The target was a bacterial DUF985 domain-containing protein with the sequence: MEREISYWVEKLALLPHPEGGFYKETYRSPMQANFNGFDGDRNLVTGIYFLLTKDNFSAFHRIKSDEMWHFYAGDSLEIYWLSPQGTLTVINLGLDLEKREVPQAVIPRDCWFASRVKSGGDYALVGCTVAPGFDFQDFELANREDLLNMHPQSADIIHQLTRQ

The starting design was an 89-residue minibinder with the sequence: LEPYEAELAGLPKGARQELEWMYGFIERLNGMVSKLGNPEFEAKMREAYSLARKALRNAGRRQAYIRRIHEIMAPLFPKVMRALDEAAQ

Backbone model:
């Protein structure tokens, strides 16, 4: 049975995400370490629920950790990520293996990535796991002009999935 | 966030980004609540703002205050959205 957005927001106690959609941090490991390339300590891992709606998108951003995405419910989701060398990868996150969707994917550390609900869909509910754990000091939201200058071959998707 | 800009500017980058995000969420929800005239919702928003000020000014307890804000606002948000939908009918 396909559930409405409000079902998930109420049952999972999701908060509106400042950039659009809804989220809730579900786990933050109390284990901490000082990892190479990180300023200060980080939790071992963090996890969230993330619900993205058709009326918005997750804009290009990057962090210093790998991020694993898990599909839970709703419609398929497109994830776009850019390697440091400028190669664009598109992941179709979903359950229709016949259409080459995958229910789980990893976005490599230090890569710019964005996502949106696949055209014709309403919402996607996913889990996102970050290791080493999420900290705002690692978070960078893309500036459109800077990202276009770095990755001119991906200009179309950058225009679509940045906020400027 | 305007009343708190100077205090925010003095924080480490990560703490500033986290609190700016939190204040933005509180401000957006308060804007919705202000359309309803519901005293219970208004009291919850006052509590959230009070905790946000404490999070701003107490580095050692900042994460605890942020968790408390989330605990207040997560169950409040769906109720506010439903009340706005009902008022629009």
């Amino acid at each position: 049975m396909e559930r409405e957005i409000s079902y998930w927001v109420e049952k999972l106690a999701l908060l509106p995400h400042p950039e659009g959609g809804f989220y809730k941090e579900t786990y933050r490991s109390p284990m901490q370490a000082n990892f190479n390339g990180f300023d200060g300590d980080r939790n071992l891992v963090t996890g969230i629920y993330f619900l993205l709606t058709k009326d918005n998108f997750s804009a290009f951003h990057r962090i210093k950790s790998d991020e694993m995405w898990h599909f839970y419910a709703g419609d398929s989701l497109e994830i776009y990520w850019l390697s440091p060398q400028g190669t664009l990868t598109v992941i179709n996150l979903g359950l229709d293996l016949e259409k080459r969707e995958v229910p789980q994917a990893v976005i490599p550390r230090d890569c710019w990535f964005a996502s949106r609900v696949k055209s014709g869909g309403d919402y996607a509910l996913v889990g996102c796991t970050v290791a080493p754990g999420f900290d705002f000091q690692d978070f960078e939201l893309a500036n459109r002009e800077d990202l276009l200058n770095m990755h001119p071959q991906s200009a179309d998707i950058i225009h679509q999935l940045t906020r400027q | 966030l305007e009343p708190y800009e100077a205090e925010l500017a003095g924080l480490p980058k990560g703490a500033r980004q986290e609190l700016e995000w939190m204040y933005g969420f509180i401000e957006r929800l308060n804007g919705m609540v202000s359309k309803l005239g519901n005293p219970e919702f208004e009291a919850k928003m006052r509590e959230a703002y009070s905790l946000a000020r404490k999070a701003l000014r107490n580095a050692g307890r900042r994460q605890a205050y942020i968790r408390r804000i989330h605990e207040i606002m997560a169950p409040l948000f769906p109720k506010v959205m439903r009340a706005l939908d009902e008022a629009a009918q």

The site comprised an N-terminal stretch of the target, from S6 to Y23, and a neighbouring patch around F136. The binder faced it with its second and fourth helices. All structures and outcomes were computed rather than measured, and may be mistaken. Each candidate was made from, and compared with, the working design, meaning the best binder up to that point.

The first candidate carried G to I at position 14, in the second helix, where glycine only grazed target F136 and Q137. It was predicted to perform far worse than the working design. No reliable binding arrangement emerged, possibly because a branched side chain could not fit so close to the target.

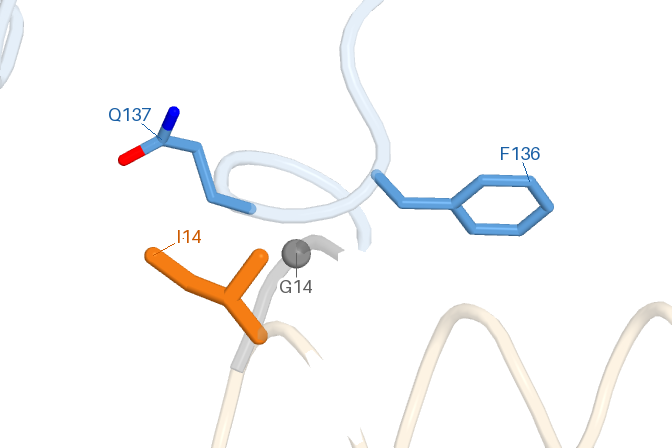
G to I at position 14 beside target F136 and Q137, with the old residue in gray, the new side chain in orange and target residues in blue. Here and below, any dashes link polar atoms that lie close in one sampled model; the description keeps to bonds found in a majority of the models.

The substitution E to D at position 18 shortened a side chain that rested against target F136. The prediction was that binding would be severely compromised. The binder could no longer be placed with confidence. As both residues are acidic, the reach of glutamate probably mattered.

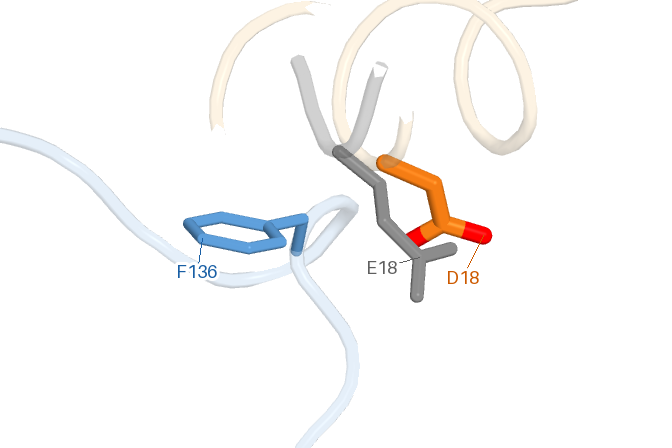
E to D at position 18, shown with target F136.

The same glutamate, lying against target F136, was examined with E to R at position 18. Predicted binding was diminished, and the arrangement of the complex was again uncertain. Arginine has ample length, so its positive charge or bulky tip may have been unsuitable.

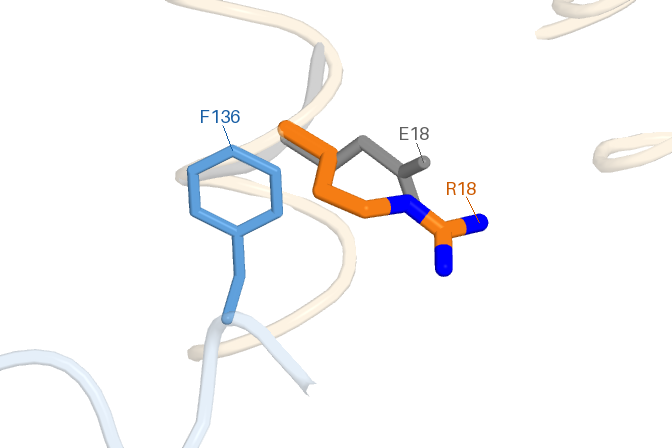
E to R at position 18 near target F136, with the variant laid onto the working design's pose.

The next candidate, F to S at position 25, replaced a second-helix ring that touched target L15 and P16. It showed a large gain in predicted affinity and became the working design. Serine formed a hydrogen bond to the backbone of target P16. Binder R28 gained contacts with target P16 and G20 and a hydrogen bond to the G21 backbone, while binder A74 lost touch with target A13 and L15. A small polar residue probably suited this exposed backbone better and let the helix settle differently.

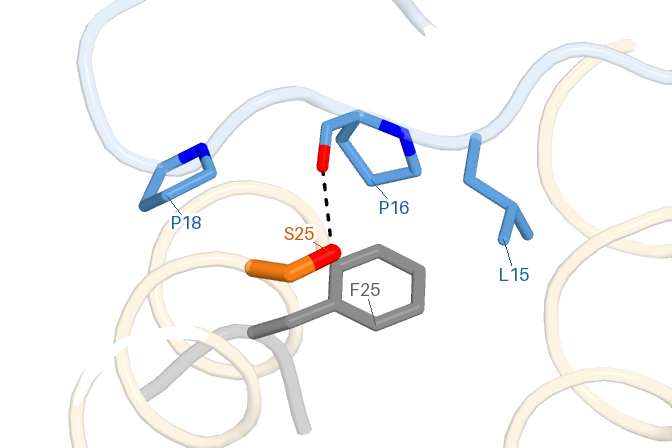
F to S at position 25, shown with target L15, P16 and P18.

In the fourth helix, H to V at position 70 altered a residue in contact with target L15. With this substitution, the complex was expected to be less stable. Valine still touched L15, so the contacts did not explain the loss.

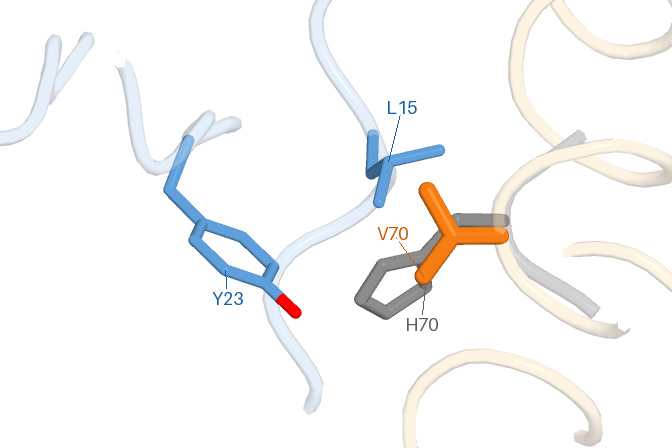
H to V at position 70, shown with target L15 and Y23.

Another candidate combined W to F at position 21 with R to V at position 28, both in the second helix. The tryptophan had lain against target H17, P18, Y23 and F136 and hydrogen-bonded to Y23. The arginine had touched target P16 and G20 and hydrogen-bonded to the backbone of H17 and G21. This candidate was predicted to outperform the working design, and both substitutions were carried forward. Phenylalanine kept the same neighbours and valine stayed on P16, but the hydrogen bonds disappeared. Binder F77 also reached target L14, while binder M81 left target F22. Nonpolar fit apparently sufficed here, although neither substitution could be credited alone.

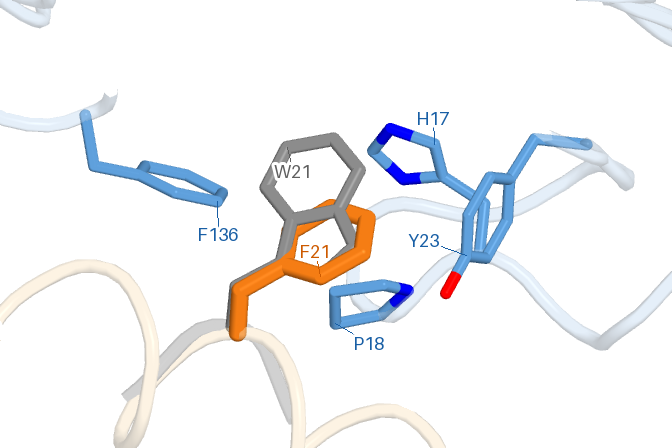
W to F at position 21, shown with target H17, P18, Y23 and F136.

On this new background, E to D at position 18 again shortened the residue resting on target F136. Binding was predicted to suffer. Aspartate scarcely reached F136, and binder Q17 lost its hydrogen bonds to the backbone of target F136 and F139. Binder S25 gained contact with target P18, while binder F77 lost target L14. The longer side chain may therefore have helped to hold Q17 in position.

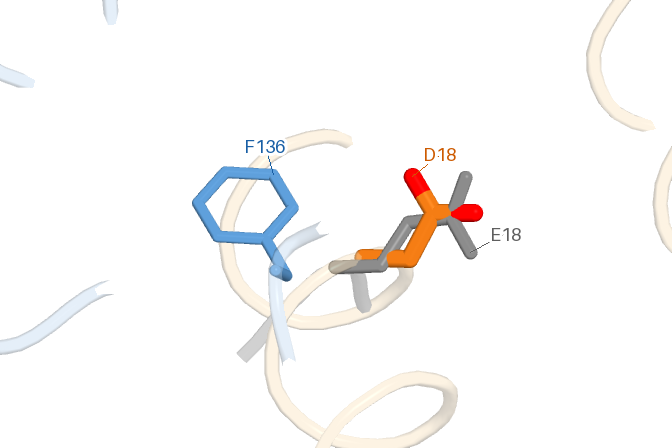
E to D at position 18, next to target F136.

The substitution E to Q at position 18 removed the charge from that contact with target F136 while preserving side-chain length. Modelled binding was essentially unaffected, and glutamate was retained. Glutamine lay against F136 as well. Together with the aspartate and arginine results, this suggested that size and shape counted for more than negative charge.

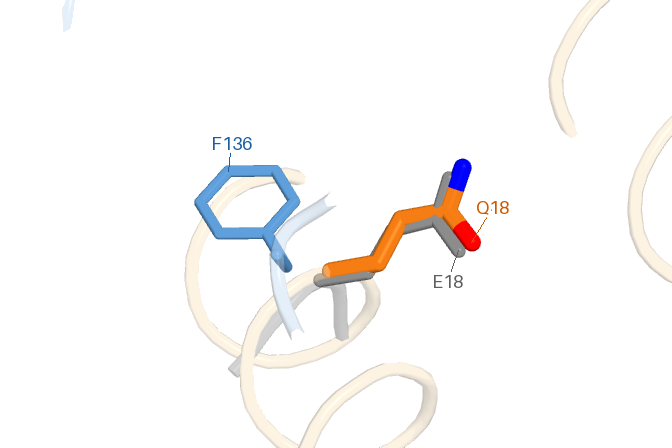
E to Q at position 18, shown with target F136.

Next, Q to R at position 17 was paired with G to W at position 24, both in the second helix. The glutamine had touched target F136 and hydrogen-bonded to the backbone of F136 and F139, while the glycine had only brushed target P18. Relative to the working design, the pair showed a large loss of predicted affinity. Yet arginine kept the glutamine's contacts and added a hydrogen bond to the backbone of target Q137, and tryptophan rested on P18. The contacts neither explained the loss nor assigned it to one substitution.

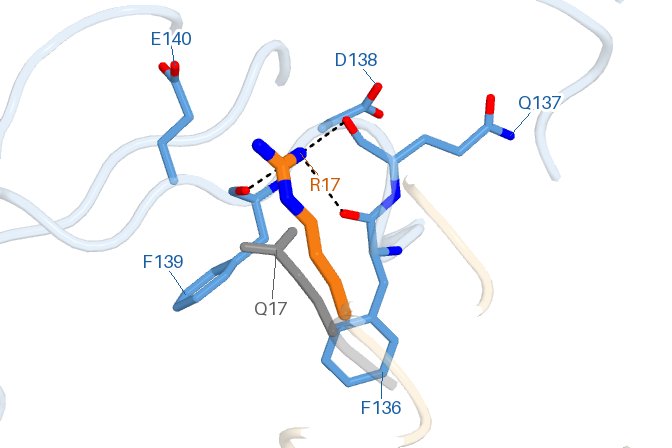
Q to R at position 17, shown with target F136, Q137, D138, F139 and E140.

The substitution F to L at position 77 replaced a fourth-helix ring that met target V9, L14, L15, P16 and F22. The resulting complex was expected to be more stable, and this candidate became the working design. Leucine kept all those neighbours except L14, while binder A74 and M81 regained contact with target A13 and F22, respectively. The smaller hydrophobic side chain probably allowed the helix to sit more evenly on the surface.

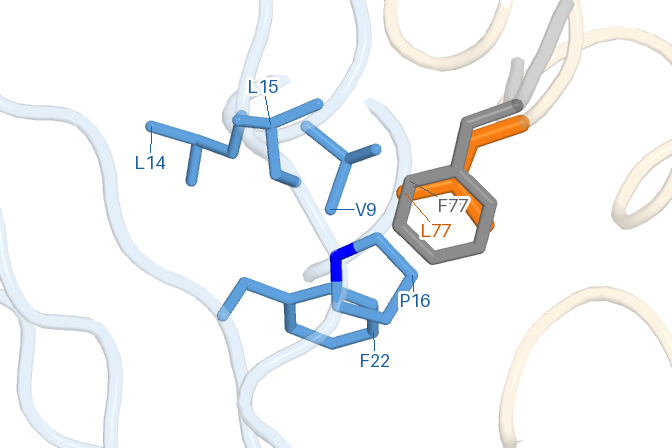
F to L at position 77, shown with target V9, L14, L15, P16 and F22.

With G in place of F at position 21, the next candidate lacked the ring that lay among target H17, P18, Y23 and F136. It was predicted to perform far worse than the working design. Glycine made only marginal contact with P18, although binder K13 now met target Q137. The ring had probably filled the space between the two parts of the site, and glycine may also have loosened the helix.

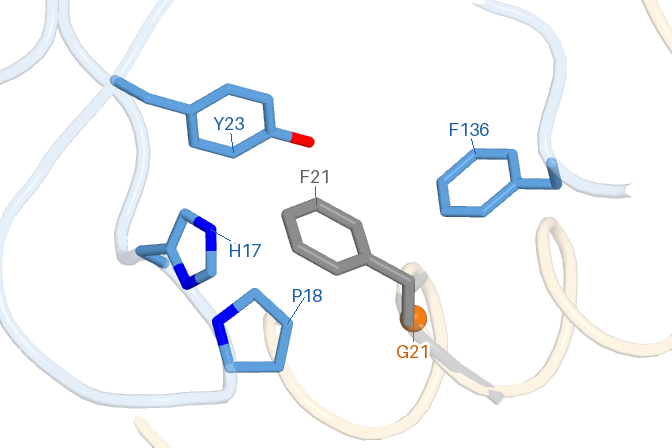
F to G at position 21, shown with target H17, P18, Y23 and F136.

The substitution G to W at position 24 was then made alone, where glycine lay just within reach of target P18. Binding was predicted to be largely untouched, and glycine was kept. Tryptophan leaned on P18 without evident benefit. Its tolerance here pointed to arginine at position 17 as the likelier cause of the earlier pair's loss, although the background now differed at position 77.

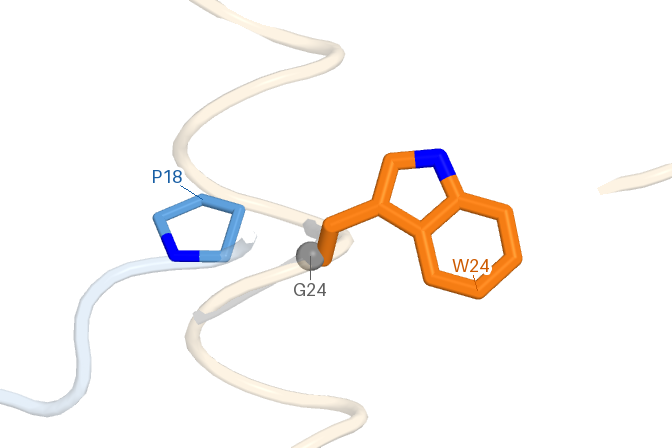
G to W at position 24, shown with target P18.

F to W at position 21 was examined together with S to I at position 25. The phenylalanine had contacted target H17, P18, Y23 and F136, and the serine had hydrogen-bonded to the backbone of target P16. Computed binding was diminished by the pair. Tryptophan kept the ring contacts and restored the hydrogen bond to Y23. Isoleucine touched target P16, P18 and Y23 but could not form the serine's bond, and binder M73 lost contact with P16. This agreed with a preference for a small polar residue at position 25, but the two effects were not separated.

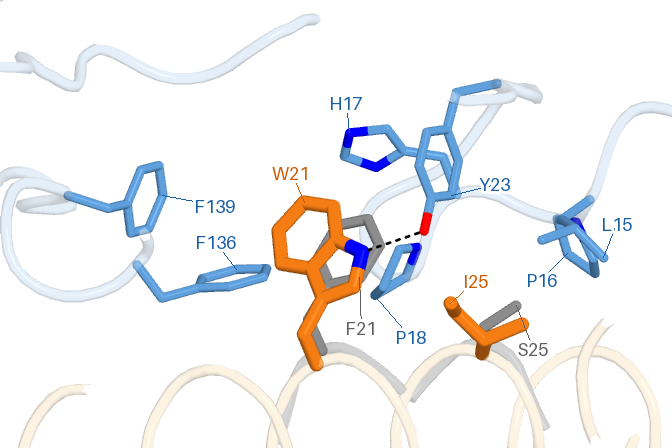
F to W at position 21 and S to I at position 25, shown with target L15, P16, H17, P18, Y23, F136 and F139.

E to D at position 18, at the contact with target F136, was also tested in the binder carrying L77. In comparison with the working design, it showed a loss of predicted affinity. Aspartate again fell almost short of F136, and binder Q17 again lost its hydrogen bonds to the backbone of target F136 and F139, supporting a link between these adjacent binder positions.

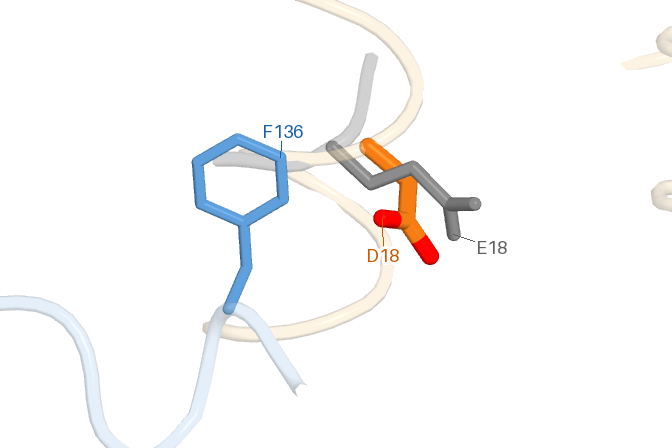
E to D at position 18, beside target F136.

The substitution K to V at position 13 changed a second-helix residue that made only glancing contact with target F136, Q137 and F139. The complex was expected to be about as stable as before, and lysine was retained. Valine made no persistent contact with the target, which suggested that this peripheral position contributed little.

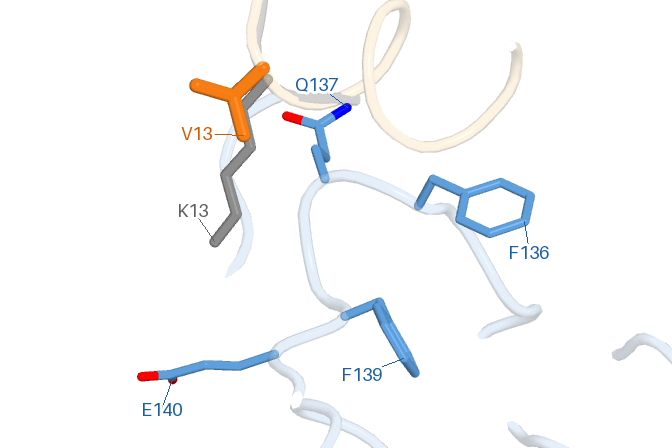
K to V at position 13, shown with target F136, Q137, F139 and E140.

The best design overall thus carried W to F at position 21, F to S at position 25, R to V at position 28 and F to L at position 77. It was predicted to bind far better than the starting design, with a confidently modelled interface. Its sequence was: LEPYEAELAGLPKGARQELEFMYGSIEVLNGMVSKLGNPEFEAKMREAYSLARKALRNAGRRQAYIRRIHEIMAPLLPKVMRALDEAAQ

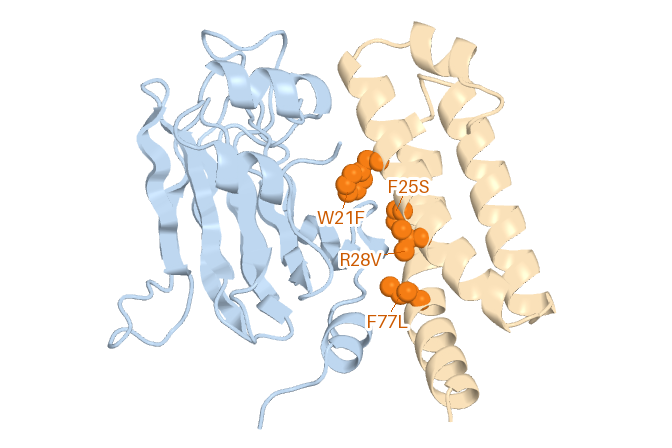
The whole final complex, with the target in pale blue, the binder in pale orange and the side chains that differ from the start as orange spheres.

Taken together, the predictions favoured a binder that combined compact nonpolar packing with hydrogen bonds to the target's backbone. On the second helix, they favoured an aromatic ring at position 21 against target H17, P18, Y23 and F136, and a small hydrogen-bonding residue at position 25 facing target P16, with valine accommodated at position 28. Around target F136, they favoured glutamine at position 17 and the reach of glutamate or glutamine at position 18. On the fourth helix, leucine was preferred to phenylalanine at position 77, and histidine to valine at position 70. Binder M73, A74, P78 and M81 completed the packing, and R82 formed a salt bridge with target E10, although none of these was varied. The predictions argued against isoleucine at position 14, aspartate or arginine at position 18, loss of the ring at position 21 and, with less certainty, bulky hydrophobic residues in general at position 25 and arginine at position 17.